# Designing a minibinder against rubrerythrin

The target is rubrerythrin: MSKYEGTQTEKNLQAAFAGESQARNKYTYFASKAKKEGFEQIAAMFLKTADNEKEHAKMWFKELNGIGDTAENLKAAADGENYEWTDMYEDFAKTADKEGFPELAIKFRAVAAIEKHHEERYRALLKNVEMQQVFEKSEVKVWECRNCGHIIVGTKAPEVCPVCAHPQSYFEIHAENY

The starting binder: GFIENFLKNYMLLEELAEYYGISDDDYSDFMDALFDFMIEMYRNGRDTLTEDEFYDLFDDFFNQ

Structure prediction before any mutation:
């Protein structure tokens, strides 16, 4: 809950966050097109501006108290994915069918299935954080260092990678990330 | 069903994209091709792209 709750400034911050986020994404797509057309400098400028828009969006999102700890962020992400696949995309798909766009309705439902998978992954990760099982499991697992790719078999990720000396935070379950 | 099969093929694409280090642009272009192929398949009365058909599409797209 932000200090702007219930105000027009809160609504303005939400609109600014959405607008900056949208611009950031669009500029990366424009950069792709410019690069394909041989305009490398223009592509670089689109990417640089996209990075600026990402930072502007983050500034407004911070004012909205949008970034919490990892458990809070996982919950927020899971709740957002749930809304998208249960309410938003199904509603959009029904409307597209009604308006004569059946191929698009199929795409909305397909994306919804992806968002459901995302929700399930976020909730599994949240459970691991809440049960302190991110770097230690009840069964033997295969761990991989995100930096150097070193593989270790055990119930616990090592505190330090024996190959590259990166800390435990760089280990993940090999073949499964949640 | 069709949506479940799409999700399985989507998840396979995510694995291959990570394994081969596929660029964002190539990922997007292939995703468009996958959607187009699967929607056409669905229009023709099929609801399943087989794993062999997926790999053929992937190989054709990336290996020219």
């Amino acid at each position: 809950m932000s200090k702007y709750e219930g105000t027009q400034t809160e609504k303005n911050l939400q609109a600014a966050f959405a607008g900056e986020s949208q611009a950031r994404n669009k500029y990366t797509y424009f950069a792709s097109k410019a690069k394909k057309e041989g305009f490398e400098q223009i592509a670089a400028m689109f990417l640089k501006t996209a990075d600026n828009e990402k930072e502007h969006a983050k500034m407004w999102f911070k004012e909205l108290n949008g970034i919490g700890d990892t458990a809070e962020n996982l919950k927020a992400a899971a709740d957002g994915e749930n809304y998208e696949w249960t309410d938003m995309y199904e509603d959009f798909a029904k409307t597209a069918d009604k308006e004569g766009f059946p191929e698009l309705a199929i795409k909305f439902r397909a994306v919804a299935a992806i968002e459901k998978h995302h929700e399930e992954r976020y909730r599994a990760l949240l459970k691991n954080v809440e049960m302190q099982q991110v770097f230690e499991k009840s069964e033997v697992k295969v761990w991989e260092c995100r930096n150097c790719g070193h593989i270790i078999v055990g119930t616990k990720a090592p505190e330090v990678c024996p190959v590259c000396a990166h800390p435990q935070s760089y280990f993940e379950i090999h073949a499964e990330n949640y | 069903g069709f949506i479940e099969n799409f999700l399985k093929n989507y998840m396979l694409l995510e694995e291959l994209a990570e394994y081969y280090g596929i660029s964002d642009d190539d990922y997007s272009d292939f995703m468009d091709a996958l959607f187009d192929f699967m929607i056409e398949m669905y229009r023709n009365g099929r609801d399943t792209l087989t794993e062999d058909e997926f790999y053929d599409l992937f190989d054709d797209f990336f290996n020219q």

All structures and binding effects here are computed predictions, not measurements, and they may be mistaken.

## Helix 1 and helix 2 of the binder

The starting binder served as the reference, the best design so far. The first design made Y10->N, M11->I and E14->I in its helix 1. Y10 had packed against the target's I114 and M11 against H117, while E14 grazed R121. The combination was predicted to be severely damaging. No reliable binding pose emerged. Replacing an aromatic ring with a small polar amide may have uncovered I114, but the mutations could not be judged separately.

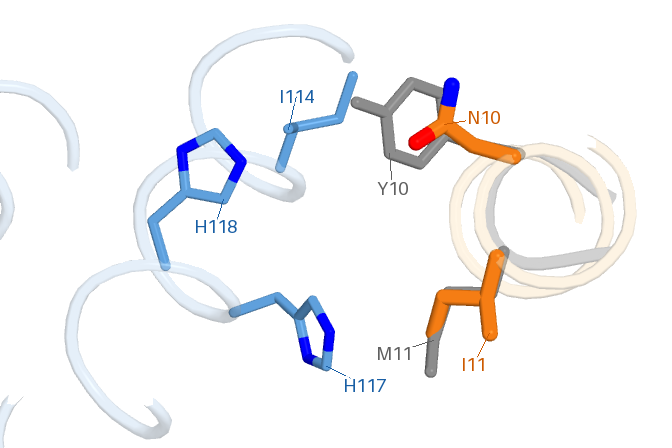
Y10->N and M11->I near the target's I114, H117 and H118, with old side chains gray, new ones orange and target residues blue. These views use one predicted model apiece and draw its polar contacts as dashes; the description keeps to bonds found in a majority of the models.

In helix 2 came D25->Y and F35->D. D25 had hydrogen-bonded to the target's S32 and touched K36, and F35 had lain against K107 and A110. This pair was predicted to be damaging. Y25 rested on the target's S32 and L47, D35 formed a salt bridge with K107, and helix 1 gained contacts. These gains apparently did not repay the lost hydrogen bond and nonpolar packing.

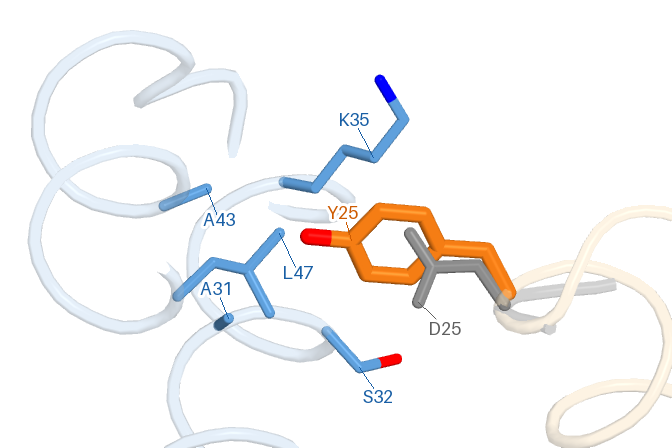
D25->Y near the target's S32 and L47, with the old binder overlaid on the new pose.

The next design combined L7->E and M11->L, where the binder had touched the target's I114 and H117, respectively. The prediction was that this would be damaging. L11 still met H117, but E7 only brushed A113 and H117. A carboxylate was probably a poor substitute for leucine beside the hydrophobic I114.

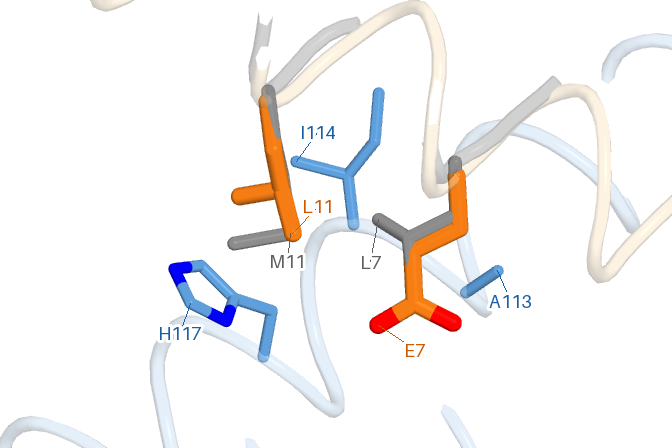
L7->E and M11->L beside the target's A113, I114 and H117.

I3->Y and F35->L changed both helices. I3 had contacted the target's R109 and A110, and F35 its K107 and A110. Together they were predicted to be advantageous, and this design became the reference. Y3 kept both contacts and added I106, while L35 retained only K107. The binder's L7 also reached H117, and its I39 reached I106. The broad tyrosine ring plausibly covered more nonpolar surface, although the smaller leucine may also have helped the helices settle.

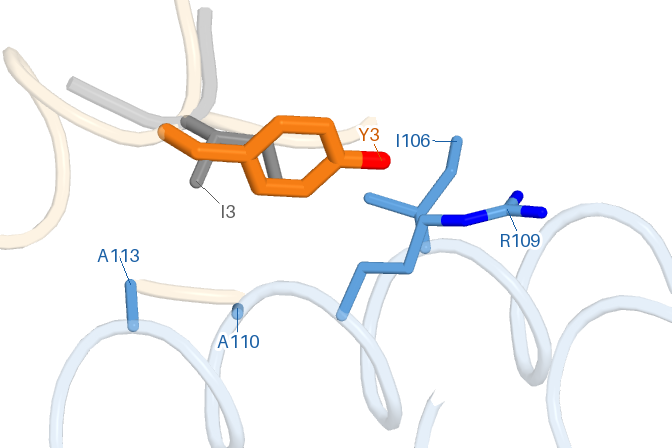
I3->Y among the target's I106, R109, A110 and A113.

Y10->L and D25->E followed, altering the binder's ring on the target's I114 and its contacts with S32 and K36. They were predicted to be damaging. L10 still touched I114, but the binder's L7 no longer did. E25 formed a salt bridge with K36 and gave up the S32 hydrogen bond. Thinner coverage of I114 or the missing bond could have outweighed the new charge pair.

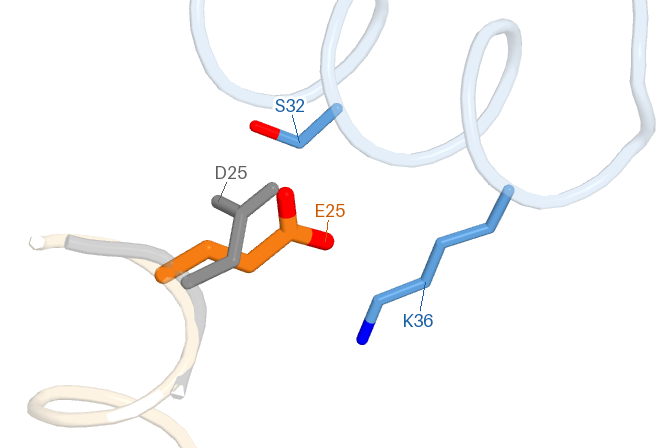
D25->E by the target's S32 and K36, with the old binder superimposed on the new pose.

## Binder position 3 and the surface around the target's I106

One design paired Y3->L with L35->M. Y3 had spanned the target's I106, R109 and A110, and L35 had leaned on K107. The predicted effect was damaging. M35 reached A110 as well as K107, but L3 held only R109, suggesting that leucine was too small to replace the ring.

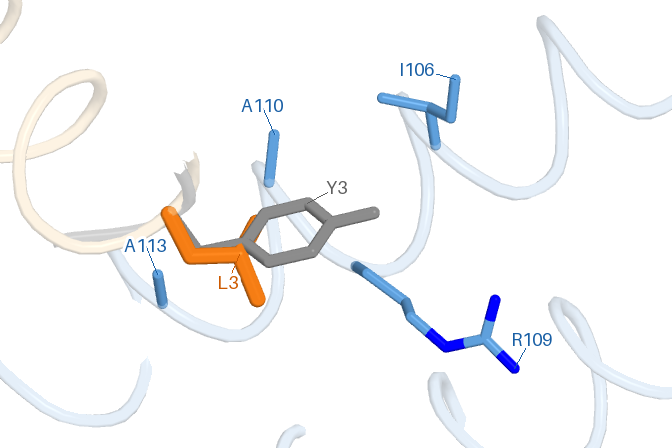
Y3->L against the target's I106, R109, A110 and A113.

Y3->L was then combined with R43->K, at the binder's salt bridge to the target's E103. This too was predicted to be damaging. K43 preserved the bridge, while L3 touched R109 and A110 but again missed I106. With two different partners, the shared loss of tyrosine was the likelier cause.

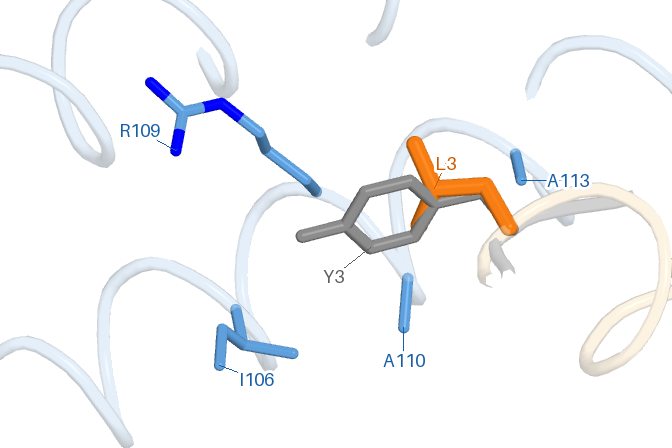
Y3->L in the design with R43->K, near the target's I106, R109 and A110.

Y3->I restored the binder's original residue in place of the ring, alongside M11->Q at its contact with the target's H117. The result was predicted to be strongly damaging. I3 lacked the I106 contact, and Q11 scarcely met H117. The binder's L7 also left I114 and H117, and its D25 left K36. Losing nonpolar surface at two points may have loosened helix 1 as a whole.

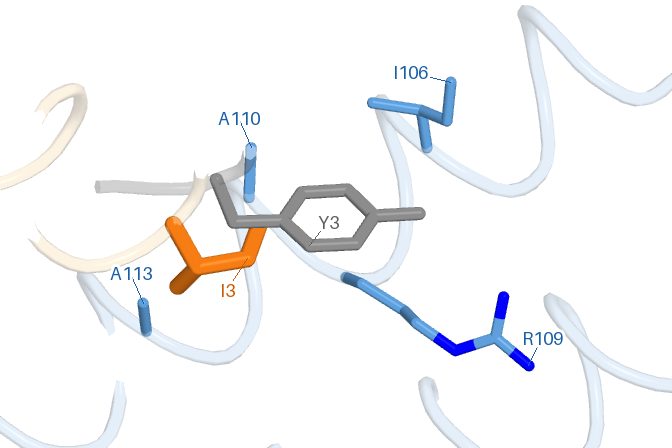
Y3->I beside the target's I106, R109, A110 and A113.

Along helix 2, I39->V and R43->M were tried together. I39 had packed against the target's E103, I106 and K107, and R43 had paired with E103. These mutations were predicted to be advantageous and were carried into a new reference. V39 kept all three contacts, while M43 lay across P102, E103 and I106. An exposed salt bridge often contributes little because water competes for both charges, so broader nonpolar packing may have been worth more.

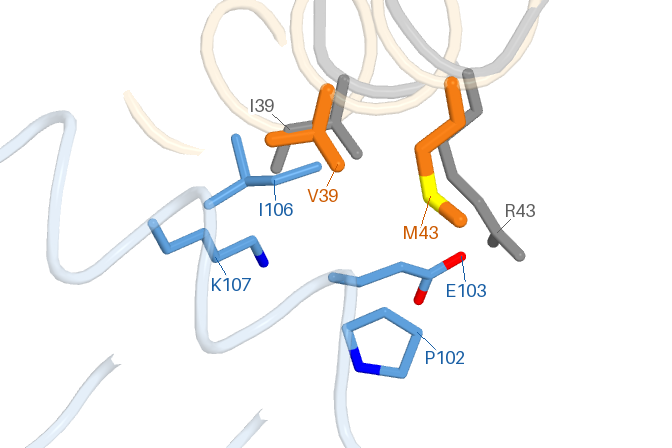
I39->V and R43->M with the target's P102, E103, I106 and K107.

## Contacts along the target helix from I106 to H117

The next design introduced M11->I, Y27->F and Y42->K. M11 had touched the target's H117 and Y42 its I106, while Y27 had no consistent target contact. The trio was predicted to be advantageous, and all three mutations entered the reference. I11 and K42 kept the same partners, F27 remained off the interface, and the binder's D25 lost its K36 contact. These contacts did not explain the gain. They did show that I11 could be accommodated, making the other mutations in the first design more suspect.

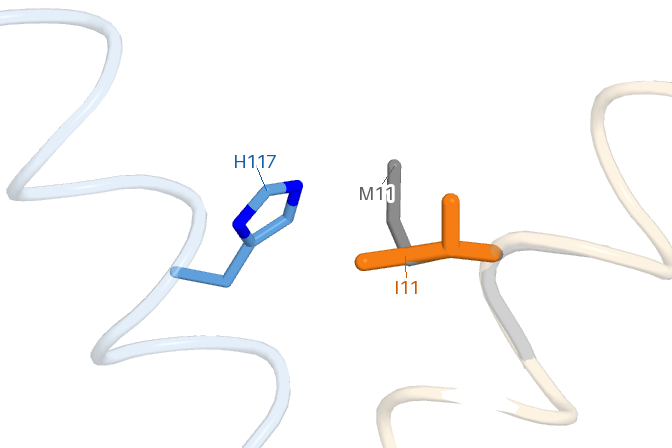
M11->I next to the target's H117.

Y10->R and K42->N replaced binder residues resting on the target's I114 and I106, respectively. A heavily damaging effect was predicted. R10 still reached I114, but N42 made only a glancing contact with I106. Asparagine lacks lysine's long hydrocarbon stretch, and arginine brings a charge to a nonpolar partner, so either could have contributed.

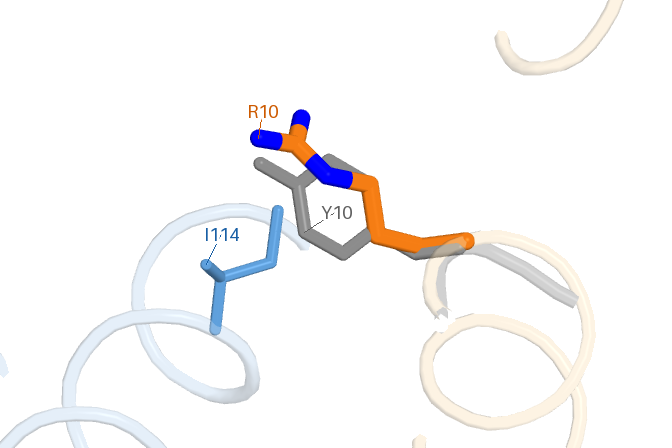
Y10->R beside the target's I114.

Helix 2 then received D25->Y, V39->Y and M43->D. D25 had bonded to the target's S32, while V39 and M43 had shared E103 and I106, also touching K107 and P102, respectively. This set was predicted to be very damaging. The binder shifted: Y25 and D43 had no lasting contacts, and Y39 kept only I106. Despite new contacts elsewhere, the binder's F2 and Y3 lost I106 and its D29 lost a salt bridge to K36. A bulky Y39 may have displaced the helix, and D43 may have been repelled by the target's E103.

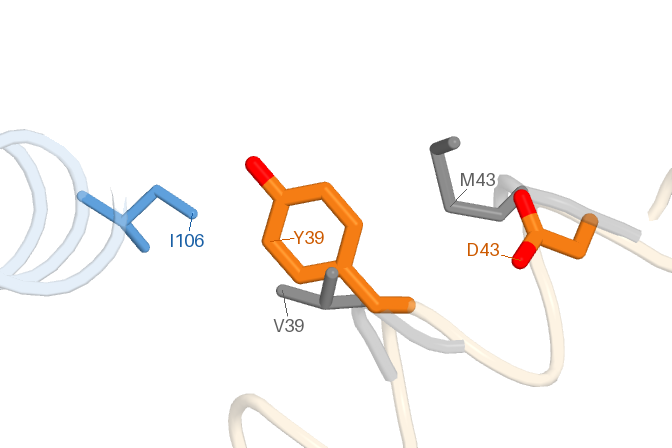
V39->Y and M43->D near the target's I106, with the old binder overlaid on the new pose.

Back in helix 1, F2->L, Y10->Q and I11->L changed the residues covering the target's I106, I114 and H117, in that order. The prediction was for a severely damaging effect. Q10 and L11 kept their partners, but L2 hardly reached I106. Removing two aromatic rings probably left less nonpolar surface buried, even where contact persisted.

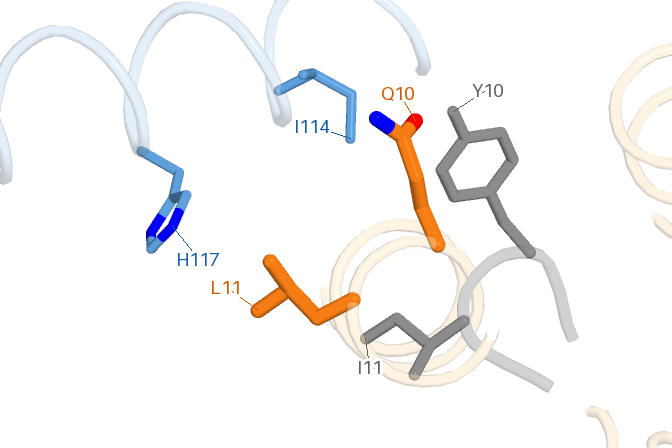
Y10->Q and I11->L by the target's I114 and H117.

Y3->M and Y10->L exchanged the binder's tyrosine on the target's I106, R109 and A110 and its tyrosine on I114. This was predicted to be strongly damaging. M3 traded I106 for A113, and L10 stayed on I114. The binder's L7 gained A113, but both L7 and I11 lost H117. Hydrophobicity alone seemed insufficient, and the size and flat shape of the rings may have helped seat the helix.

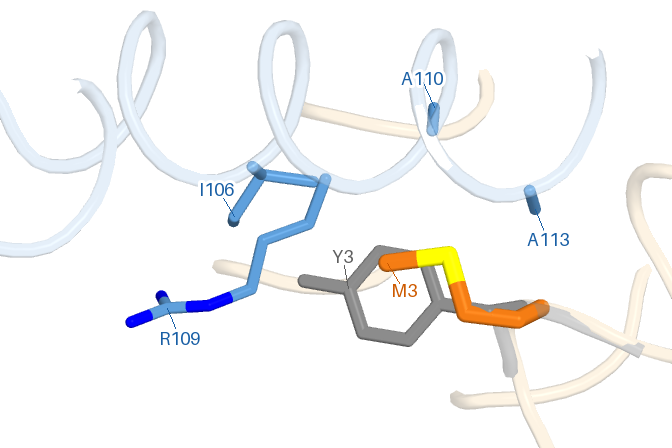
Y3->M among the target's I106, R109, A110 and A113.

Another design made F2->H, Y3->F and F6->H. F2 had covered the target's I106, Y3 its I106, R109 and A110, and F6 its A110 and I114. The mutations were predicted to be highly damaging, and the binder could not be placed with confidence. Two polar histidines on a hydrophobic face seemed a likelier cause than the missing tyrosine hydroxyl, though this design could not distinguish them.

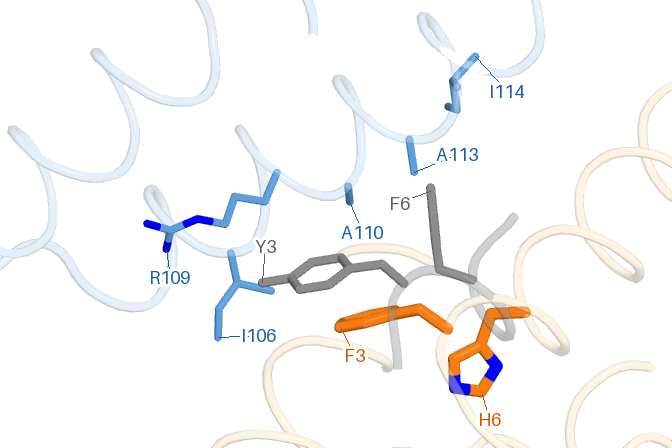
Y3->F and F6->H near the target's I106, R109, A110 and I114, with the variant laid onto the reference pose.

## Around the target's K107 and H117

L35->K and D36->N altered two binder contacts with the target's K107, one a packing contact and the other a salt bridge. They were predicted to be severely damaging. Again no dependable pose was found. Adding a positive charge beside K107 while removing its negative partner plausibly turned attraction into repulsion.

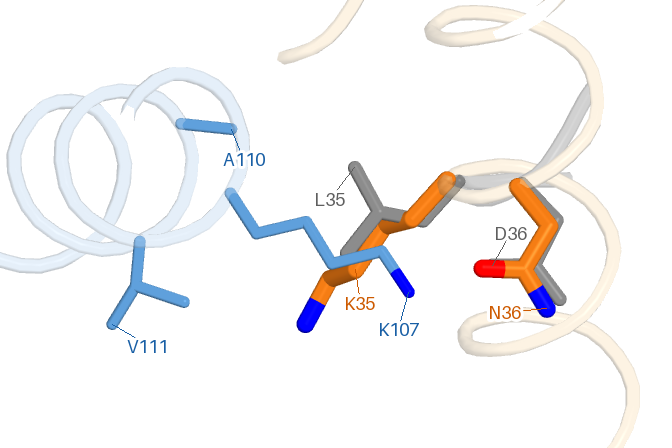
L35->K and D36->N near the target's K107, A110 and V111, with the variant laid onto the reference pose.

I11->F and D36->E enlarged the binder residues that met the target's H117 and K107, respectively. The pair was predicted to be damaging. F11 stayed on H117 and E36 kept the salt bridge, but the binder's L7 lost H117. The ring may have crowded out its neighbor, or the more flexible glutamate may have cost more to hold in place.

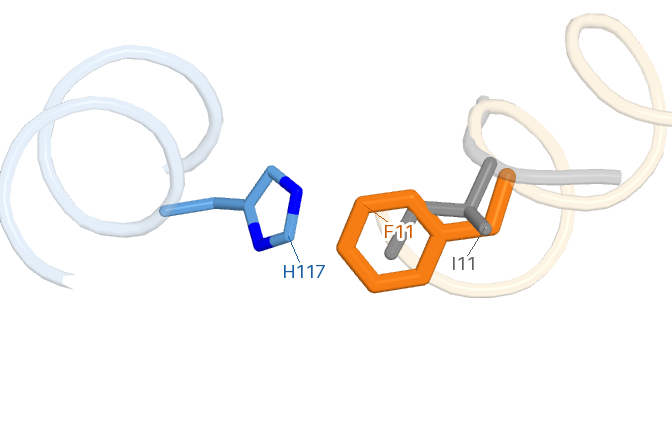
I11->F against the target's H117.

## The whole interface

The best design overall carried I3->Y, M11->I, Y27->F, F35->L, I39->V, Y42->K and R43->M. It was predicted to bind far better than the starting binder, with a confidently modelled interface.

Its sequence: GFYENFLKNYILLEELAEYYGISDDDFSDFMDALLDFMVEMKMNGRDTLTEDEFYDLFDDFFNQ

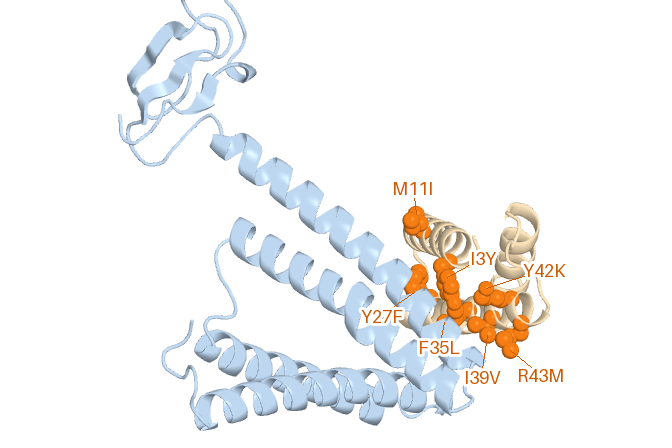
The final complex, with the target pale blue, the binder pale orange and side chains that differ from the start as orange spheres.

Because mutations always came in groups, preferences at single positions remain inferences. The predictions favor a binder that covers the target's I106, A110, I114 and H117 with a continuous, largely nonpolar face. On binder helix 1, that means aromatic rings at F2, Y3, F6 and Y10, with medium-sized aliphatic residues at L7 and I11. On helix 2, they favor leucine at 35, a compact valine at 39, a side chain long enough to reach I106 at 42, and methionine at 43 over the target's P102, E103 and I106. Polar support comes from the binder's D25, D29 and D36, paired with the target's S32, K36 and K107, respectively.

The predictions argue against shrinking the helix 1 rings or making that face polar, adding bulk at binder positions 11, 25 or 39, and placing like charges beside the target's E103 or K107. They also give no support to trading nonpolar packing for an extra salt bridge.